The target is a bacterial DUF1330 domain-containing protein. Its binding site spans a helical face, neighbouring strands and loops, mixing nonpolar patches with charged side chains.

Target sequence: MAAYVIGIVRIRDPERYMQEYVPLSGPSVEQYGGRFLARGGAHEVLEGDLGADRVVIIEFDDVEAAQRWWSSPEYEAAKAKRRGASEANFFLVEGVSKLG

The binder is a nanobody, numbered sequentially along its chain rather than by an antibody scheme.

Starting sequence: QVQLVESGGRLVQTGGSLRLSCAASGDIRNIELIGWFRQAPGKEREFVAAIQWNQPITYYADSVAGRFTISRDNAKNTVALQMNSLKPEDTAIYYCAALDFPGPSRDKFYWGQGTQVTVSS

Structure prediction before any mutation:
């Protein structure tokens, strides 16, 4: 079953985020088989209070693939660059099963 | 490819105002963030202001907050920086910069040529 990593991000230091984090994080996702389904596109709060500037949704083939990316050396290097540059909540959600 | 062209830099007196403009052209469909950086002589380049391309979310460095305003004209594909209450420490080369997201391995940061702003005492 597919798995989804969802990032709810508030950017504090746009320079470090854009110049240091993004160049490392983007390639790391692709390297580990992830696909961006949403990558900071326009978002609208339909109910509640999101409190974020940017929403990211990444699809992986399964939970294990997402976990390998999250703990990978490549993403760990990127994660170090966003520390202090953003406040973020990331979580992993297993998708629904399709019988086919 | 994205091309960025700045204009509007000149000499102004302390307390004055100036408006910089940046025109974006080329394949701009995937720009997420566009803004301004500056570099004073002998100093590292620093962030000034940015705006999301598709949403009215703006970012400002603490040193310019309340004095500078970034805005976007999507019909003309331009981004402007209105600089008010200028100080000598605002003297720098101002660069337009854009973050382009055509795909994860092709993400690229584009820079303009820079425009000189000089604030006299």

Every structure and every effect on binding described here is computed, with no experiment behind it. Each candidate makes two binder edits to the best design so far, the incumbent, and is compared with it.

Problem: Binder Q55 in CDR2 hydrogen-bonds to the backbone of target H43, and P104 in CDR3 rests on target G26 and F36. What do Q55A and P104S do?

Solution: The pair is expected to hurt, and no reliable pose emerges. Alanine cannot make a side-chain hydrogen bond and serine loosens the loop, so either could be responsible.

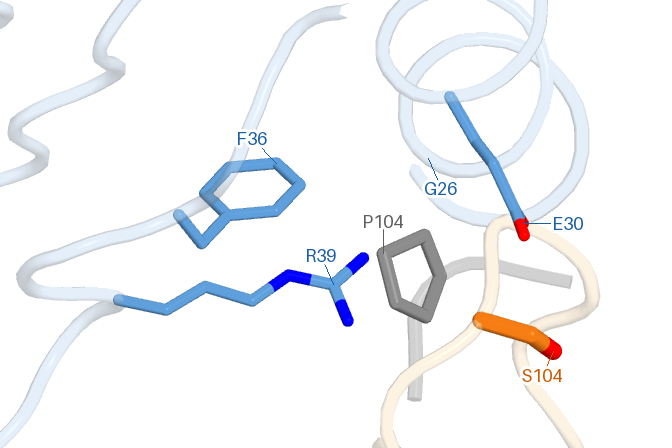
P104S near target G26, E30, F36 and R39, with the variant laid onto the earlier pose (old side chain gray, new orange, target blue). In every panel, a dashed line is a polar contact in that particular model; a bond that most other predictions lack is treated as absent in the text.

Problem: I57 in CDR2 lies against target D53. What happens when I57N accompanies P104Y, replacing the proline beside target G26 and F36?

Solution: The predicted effect is neutral, so the incumbent stays. N57 adds a hydrogen bond to target D53, while Y104 touches target E30, R35 and F36 and bonds to the F36 backbone. These extra contacts bring no evident gain.

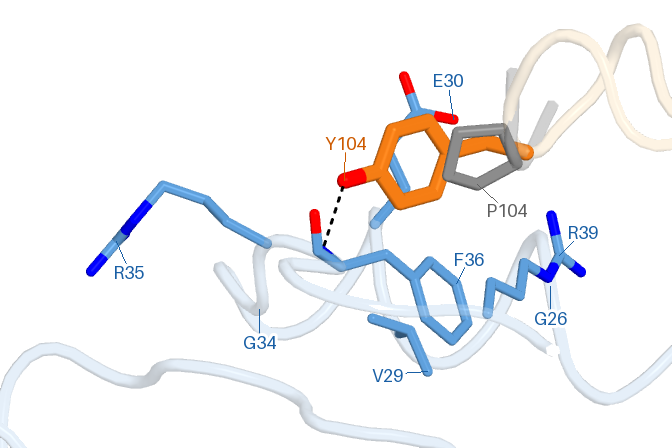
P104Y with target E30, R35, F36 and their neighbours.

Problem: Y59 in CDR2 covers target I11 and P14, and D107 in CDR3 forms a salt bridge with target R39. How do Y59F and D107N fare?

Solution: The modelled interaction gets weaker, and the binder cannot be placed with confidence. A hydroxyl and a charge disappear together, leaving the cause unclear.

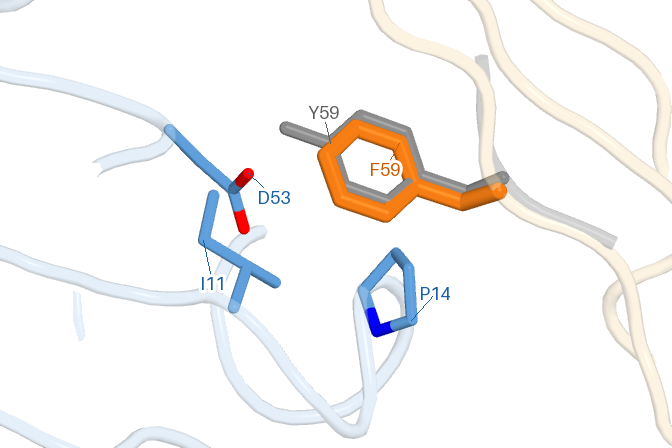
Y59F beside target I11, P14 and D53.

Problem: L99 in CDR3 touches target M18 and V22. What follows from L99W together with D107S, which removes the charge paired with target R39?

Solution: The predicted effect is positive, and this candidate becomes the incumbent. W99 lies against target M18 and Q19, S107 meets target P23, and binder E32 takes up a salt bridge with target R39. The broad indole may cover the helix better while E32 compensates for the aspartate, though neither edit is tested alone.

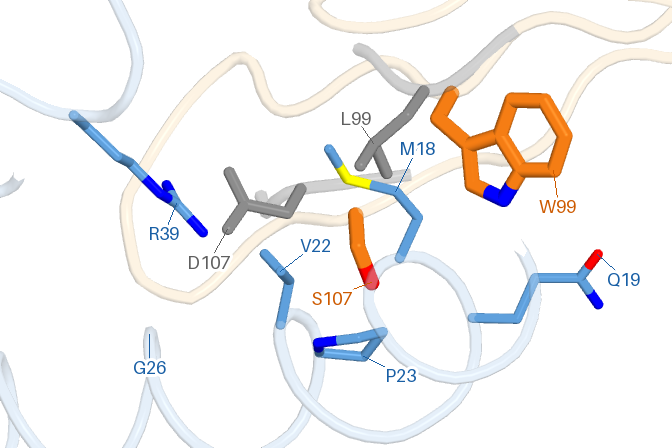
L99W and D107S among target M18, Q19, V22, P23, G26 and R39.

Problem: Q55 now touches target A42 as well as bonding to H43. S105 in CDR3 contacts target P27 and hydrogen-bonds to target E30. What about Q55A with S105G?

Solution: The modelled interaction gets much weaker, with no dependable pose. Losing hydrogen-bonding side chains in two separate loops plausibly removes two anchors at once.

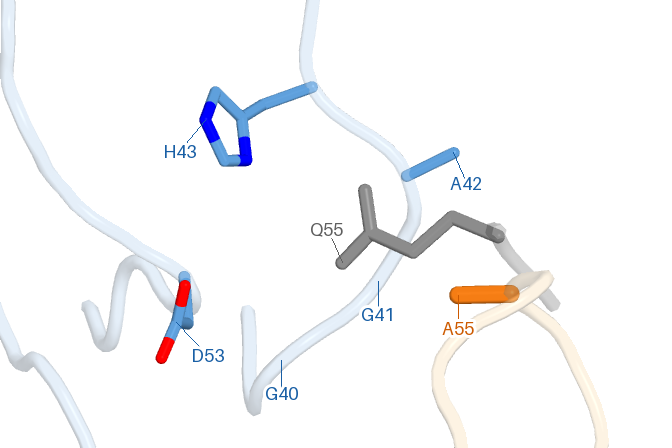
Q55A near target G40 to H43 and D53.

Problem: F101 in CDR3 reaches target M18, V22, P23 and R39. What does F101M do alongside Q55Y, at the position bonded to target H43?

Solution: These edits are expected to hurt. Y55 touches target H43 without the hydrogen bond, M101 keeps only target V22 and R39, and binder E32 loses its bridge to R39. Ring contact may be a poor substitute for the glutamine's bond.

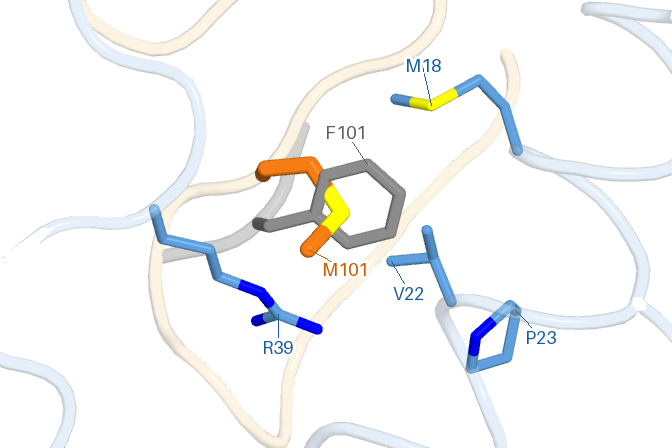
F101M with target M18, V22, P23 and R39.

Problem: L33 in CDR1 sits against target M18, while N54 in CDR2 only grazes target A42. How does the interface take L33W and N54S?

Solution: The predicted effect is strongly negative, and the pose is uncertain. Since N54 makes so little contact, crowding by the tryptophan is the likelier explanation.

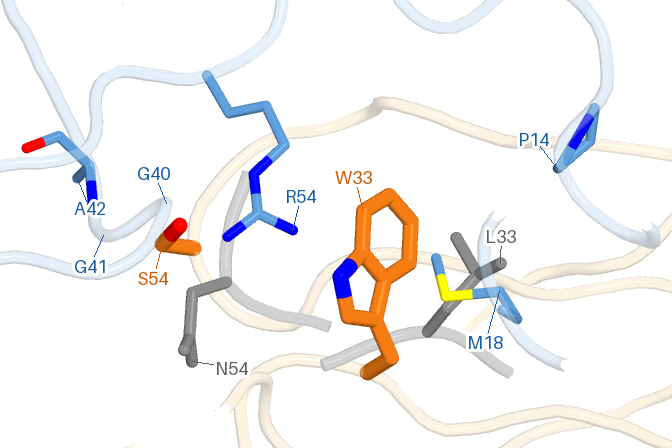
L33W and N54S near target P14, M18, G40 to A42 and R54.

Problem: P104 now contacts target G26, E30 and F36, and F109 in CDR3 lies on target Q19 and P23. What comes of P104Q and F109L?

Solution: The modelled interaction is essentially unchanged, and the incumbent remains. Q104 hydrogen-bonds to the backbone of target F36 and, through its own backbone, to target R39. L109 keeps only target Q19, and binder E32 loses its R39 bridge. Gains and losses may cancel.

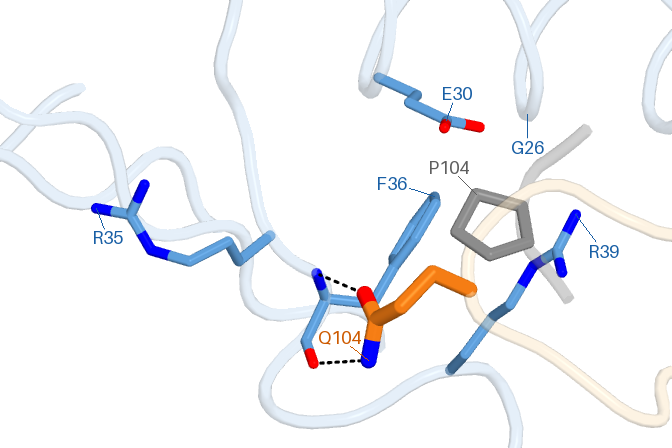
P104Q beside target G26, E30, R35, F36 and R39.

Problem: E32 in CDR1 forms salt bridges with target R39 and R54. What if E32D is combined with P104S, at the contact with target G26, E30 and F36?

Solution: Binding is predicted to get weaker. D32 reaches only target R54, and S104 scarcely brushes target F36 and R39. The shorter acid may lack reach, while serine gives up proline's packing with little in return.

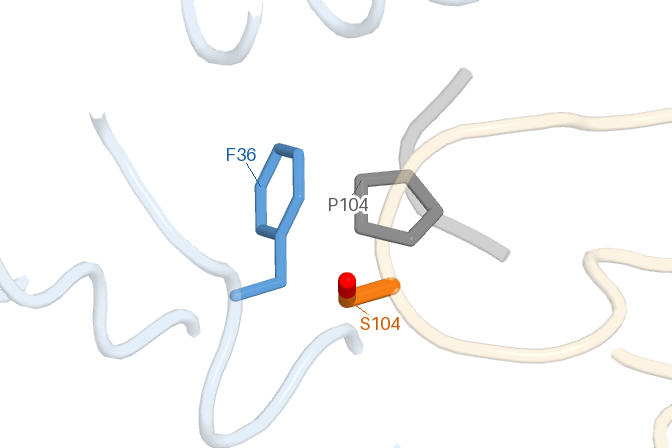
P104S near target F36, with the old binder laid onto the new pose.

Problem: F101 spans target M18, V22, P23 and R39, and P104 meets target G26, E30 and F36. What is the effect of F101V with P104D?

Solution: The pair is expected to help greatly, making this the new incumbent. V101 touches target V22 and R39, and the backbone of D104 hydrogen-bonds to R39. Binder E32 trades its R39 bridge for packing against target M18, G40 and R54. A compact side chain and a freed backbone may let CDR3 settle around the arginine, although the contacts alone do not explain so large a gain.

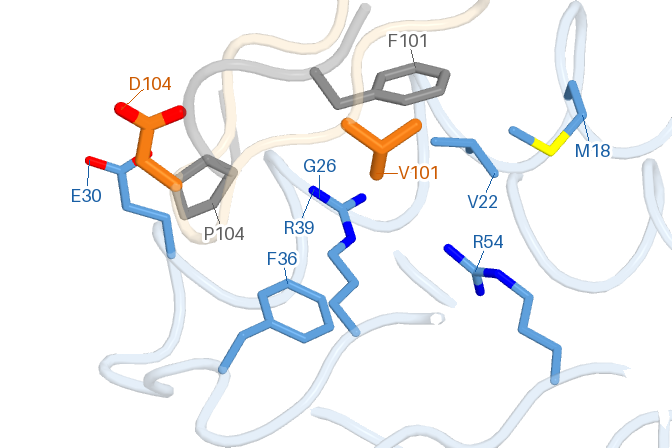
F101V and P104D among target M18, V22, G26, E30, F36, R39 and R54.

Problem: L33 still meets target M18, and Q55 now makes two hydrogen bonds to target H43. Where do L33F and Q55A lead?

Solution: They are expected to hurt badly, and no convincing pose is found. Added bulk beside the target helix and the lost bonds could both contribute.

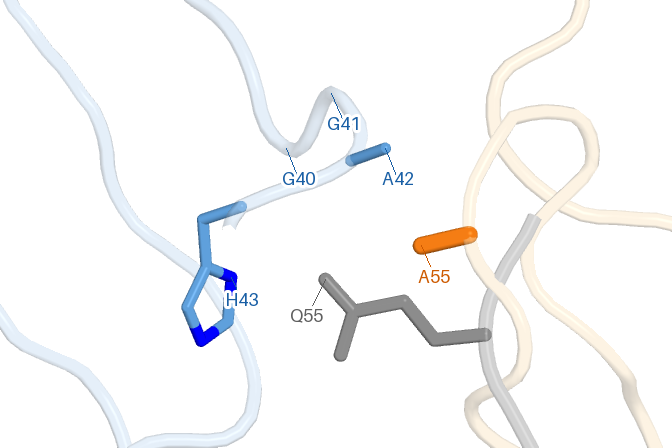
Q55A beside target G40, G41, A42 and H43.

Problem: Y59 contacts target I11, P14 and D53, now hydrogen-bonding to D53, while the D104 backbone bonds to target R39. How do Y59F and D104T compare?

Solution: The predicted effect is negative. F59 keeps target I11 and P14 but loses D53, whereas T104 preserves the backbone bond. That points to the missing tyrosine hydroxyl, though removing the charge at 104 may also matter.

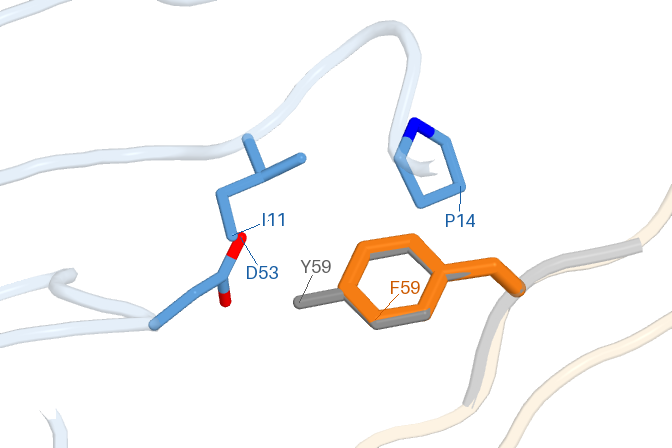
Y59F with target I11, P14 and D53.

Problem: N54 makes only glancing contact with target A42. What does N54F bring when paired with D104N, at the position bonded to target R39?

Solution: Predicted binding hardly moves, so neither edit is kept. F54 packs against target G41 and A42, while binder Q55 loses its A42 contact. N104 bonds to the target F36 backbone instead of R39. The charge at 104 seems dispensable, unless the new ring masks its loss.

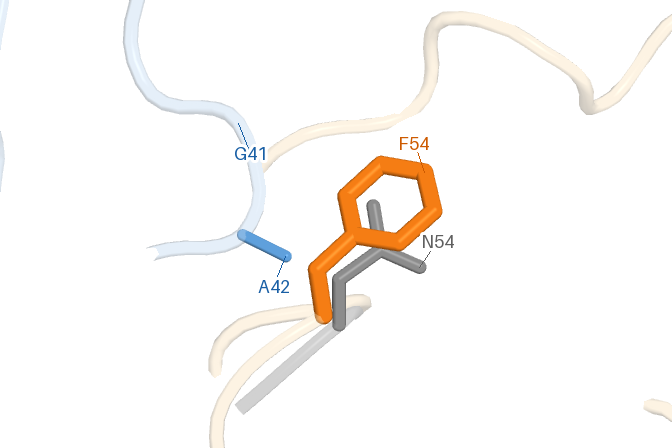
N54F beside target G41 and A42.

Problem: Q55 engages target A42 and H43, and I57 leans on target D53. What results from Q55A and I57V?

Solution: The modelled interaction gets weaker. A55 has no lasting contact with the target, while V57 still touches target D53. The lost glutamine bonds are therefore the more likely cause.

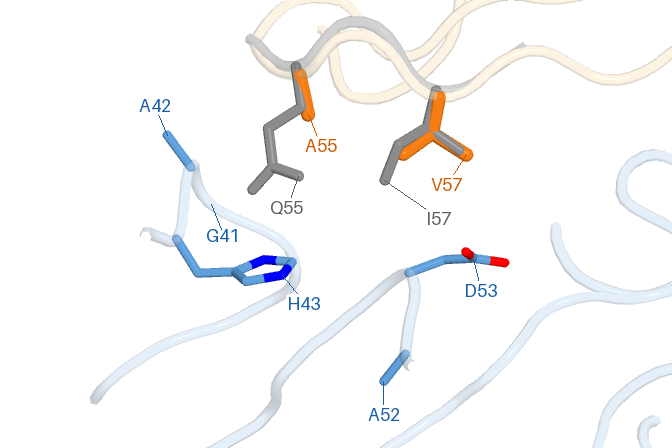
Q55A and I57V near target G41 to H43, A52 and D53.

Problem: What if I57V, next to target D53, is instead paired with L33F, next to target M18?

Solution: This time the predicted effect is strongly negative. V57 holds its contact and F33 spreads across target I11, P14 and M18, but binder W99 loses a hydrogen bond to target Q19 and binder N54 picks up target G40 and G41. Because I57V is shared with the previous candidate, L33F looks costlier than Q55A, perhaps because the ring shifts the binder's seating.

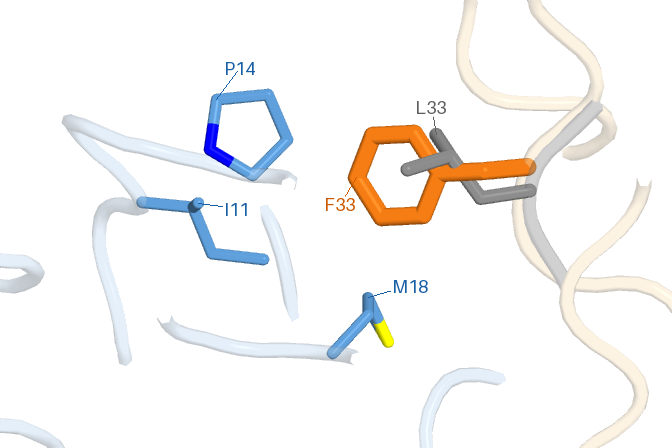
L33F with target I11, P14 and M18.

Problem: W99 covers target M18 and Q19 and hydrogen-bonds to Q19. S105 touches target P27 and bonds to target E30. What do W99L and S105G do?

Solution: The modelled interaction gets far weaker. L99 returns to target M18 and V22 without the Q19 bond, G105 only skims the surface, and binder E32 loses target M18 and G40. CDR3 gives up two hydrogen bonds along the helix, which probably loosens its hold.

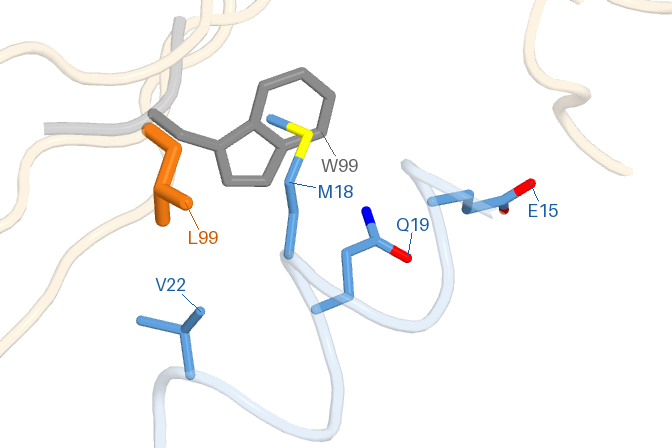
W99L beside target E15, M18, Q19 and V22.

The best design is the tenth candidate, carrying L99W, F101V, P104D and D107S. Its predicted interaction is much stronger than that of the starting design, and its modelled interface is moderately confident.

Final sequence: QVQLVESGGRLVQTGGSLRLSCAASGDIRNIELIGWFRQAPGKEREFVAAIQWNQPITYYADSVAGRFTISRDNAKNTVALQMNSLKPEDTAIYYCAAWDVPGDSRSKFYWGQGTQVTVSS

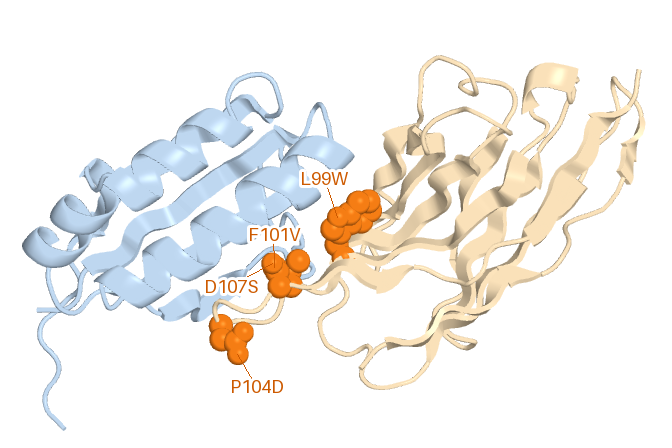
The final complex, with the target pale blue, the binder pale orange and the changed side chains as orange spheres.

The predictions favor a binder that combines close packing with well-placed hydrogen bonds, though the paired edits make each position's role an inference. Along the target's helical face, they favor leucine at binder 33 against M18, tryptophan at 99 against M18 and Q19, compact valine at 101 against V22, and serine at 105 bonding to E30. Binder framework residues F37 and F47 cover target E15, with F47 also on P14.

Target R39 is held by the binder backbone at 102 and 104, with no need for the original salt bridge from 107. Aspartate occupies 104 in the best design, but its charge is not shown to be essential. Elsewhere, the predictions favor glutamate at binder 32 for target R54, glutamine at 55 for target H43, and tyrosine at 59 for target I11, P14 and D53.

The edits to avoid are aromatic bulk at binder 33, replacing Q55 with alanine or tyrosine, removing the hydroxyl at 59 or 105, and probably serine at 104. More contacts alone do not make the predicted interaction stronger.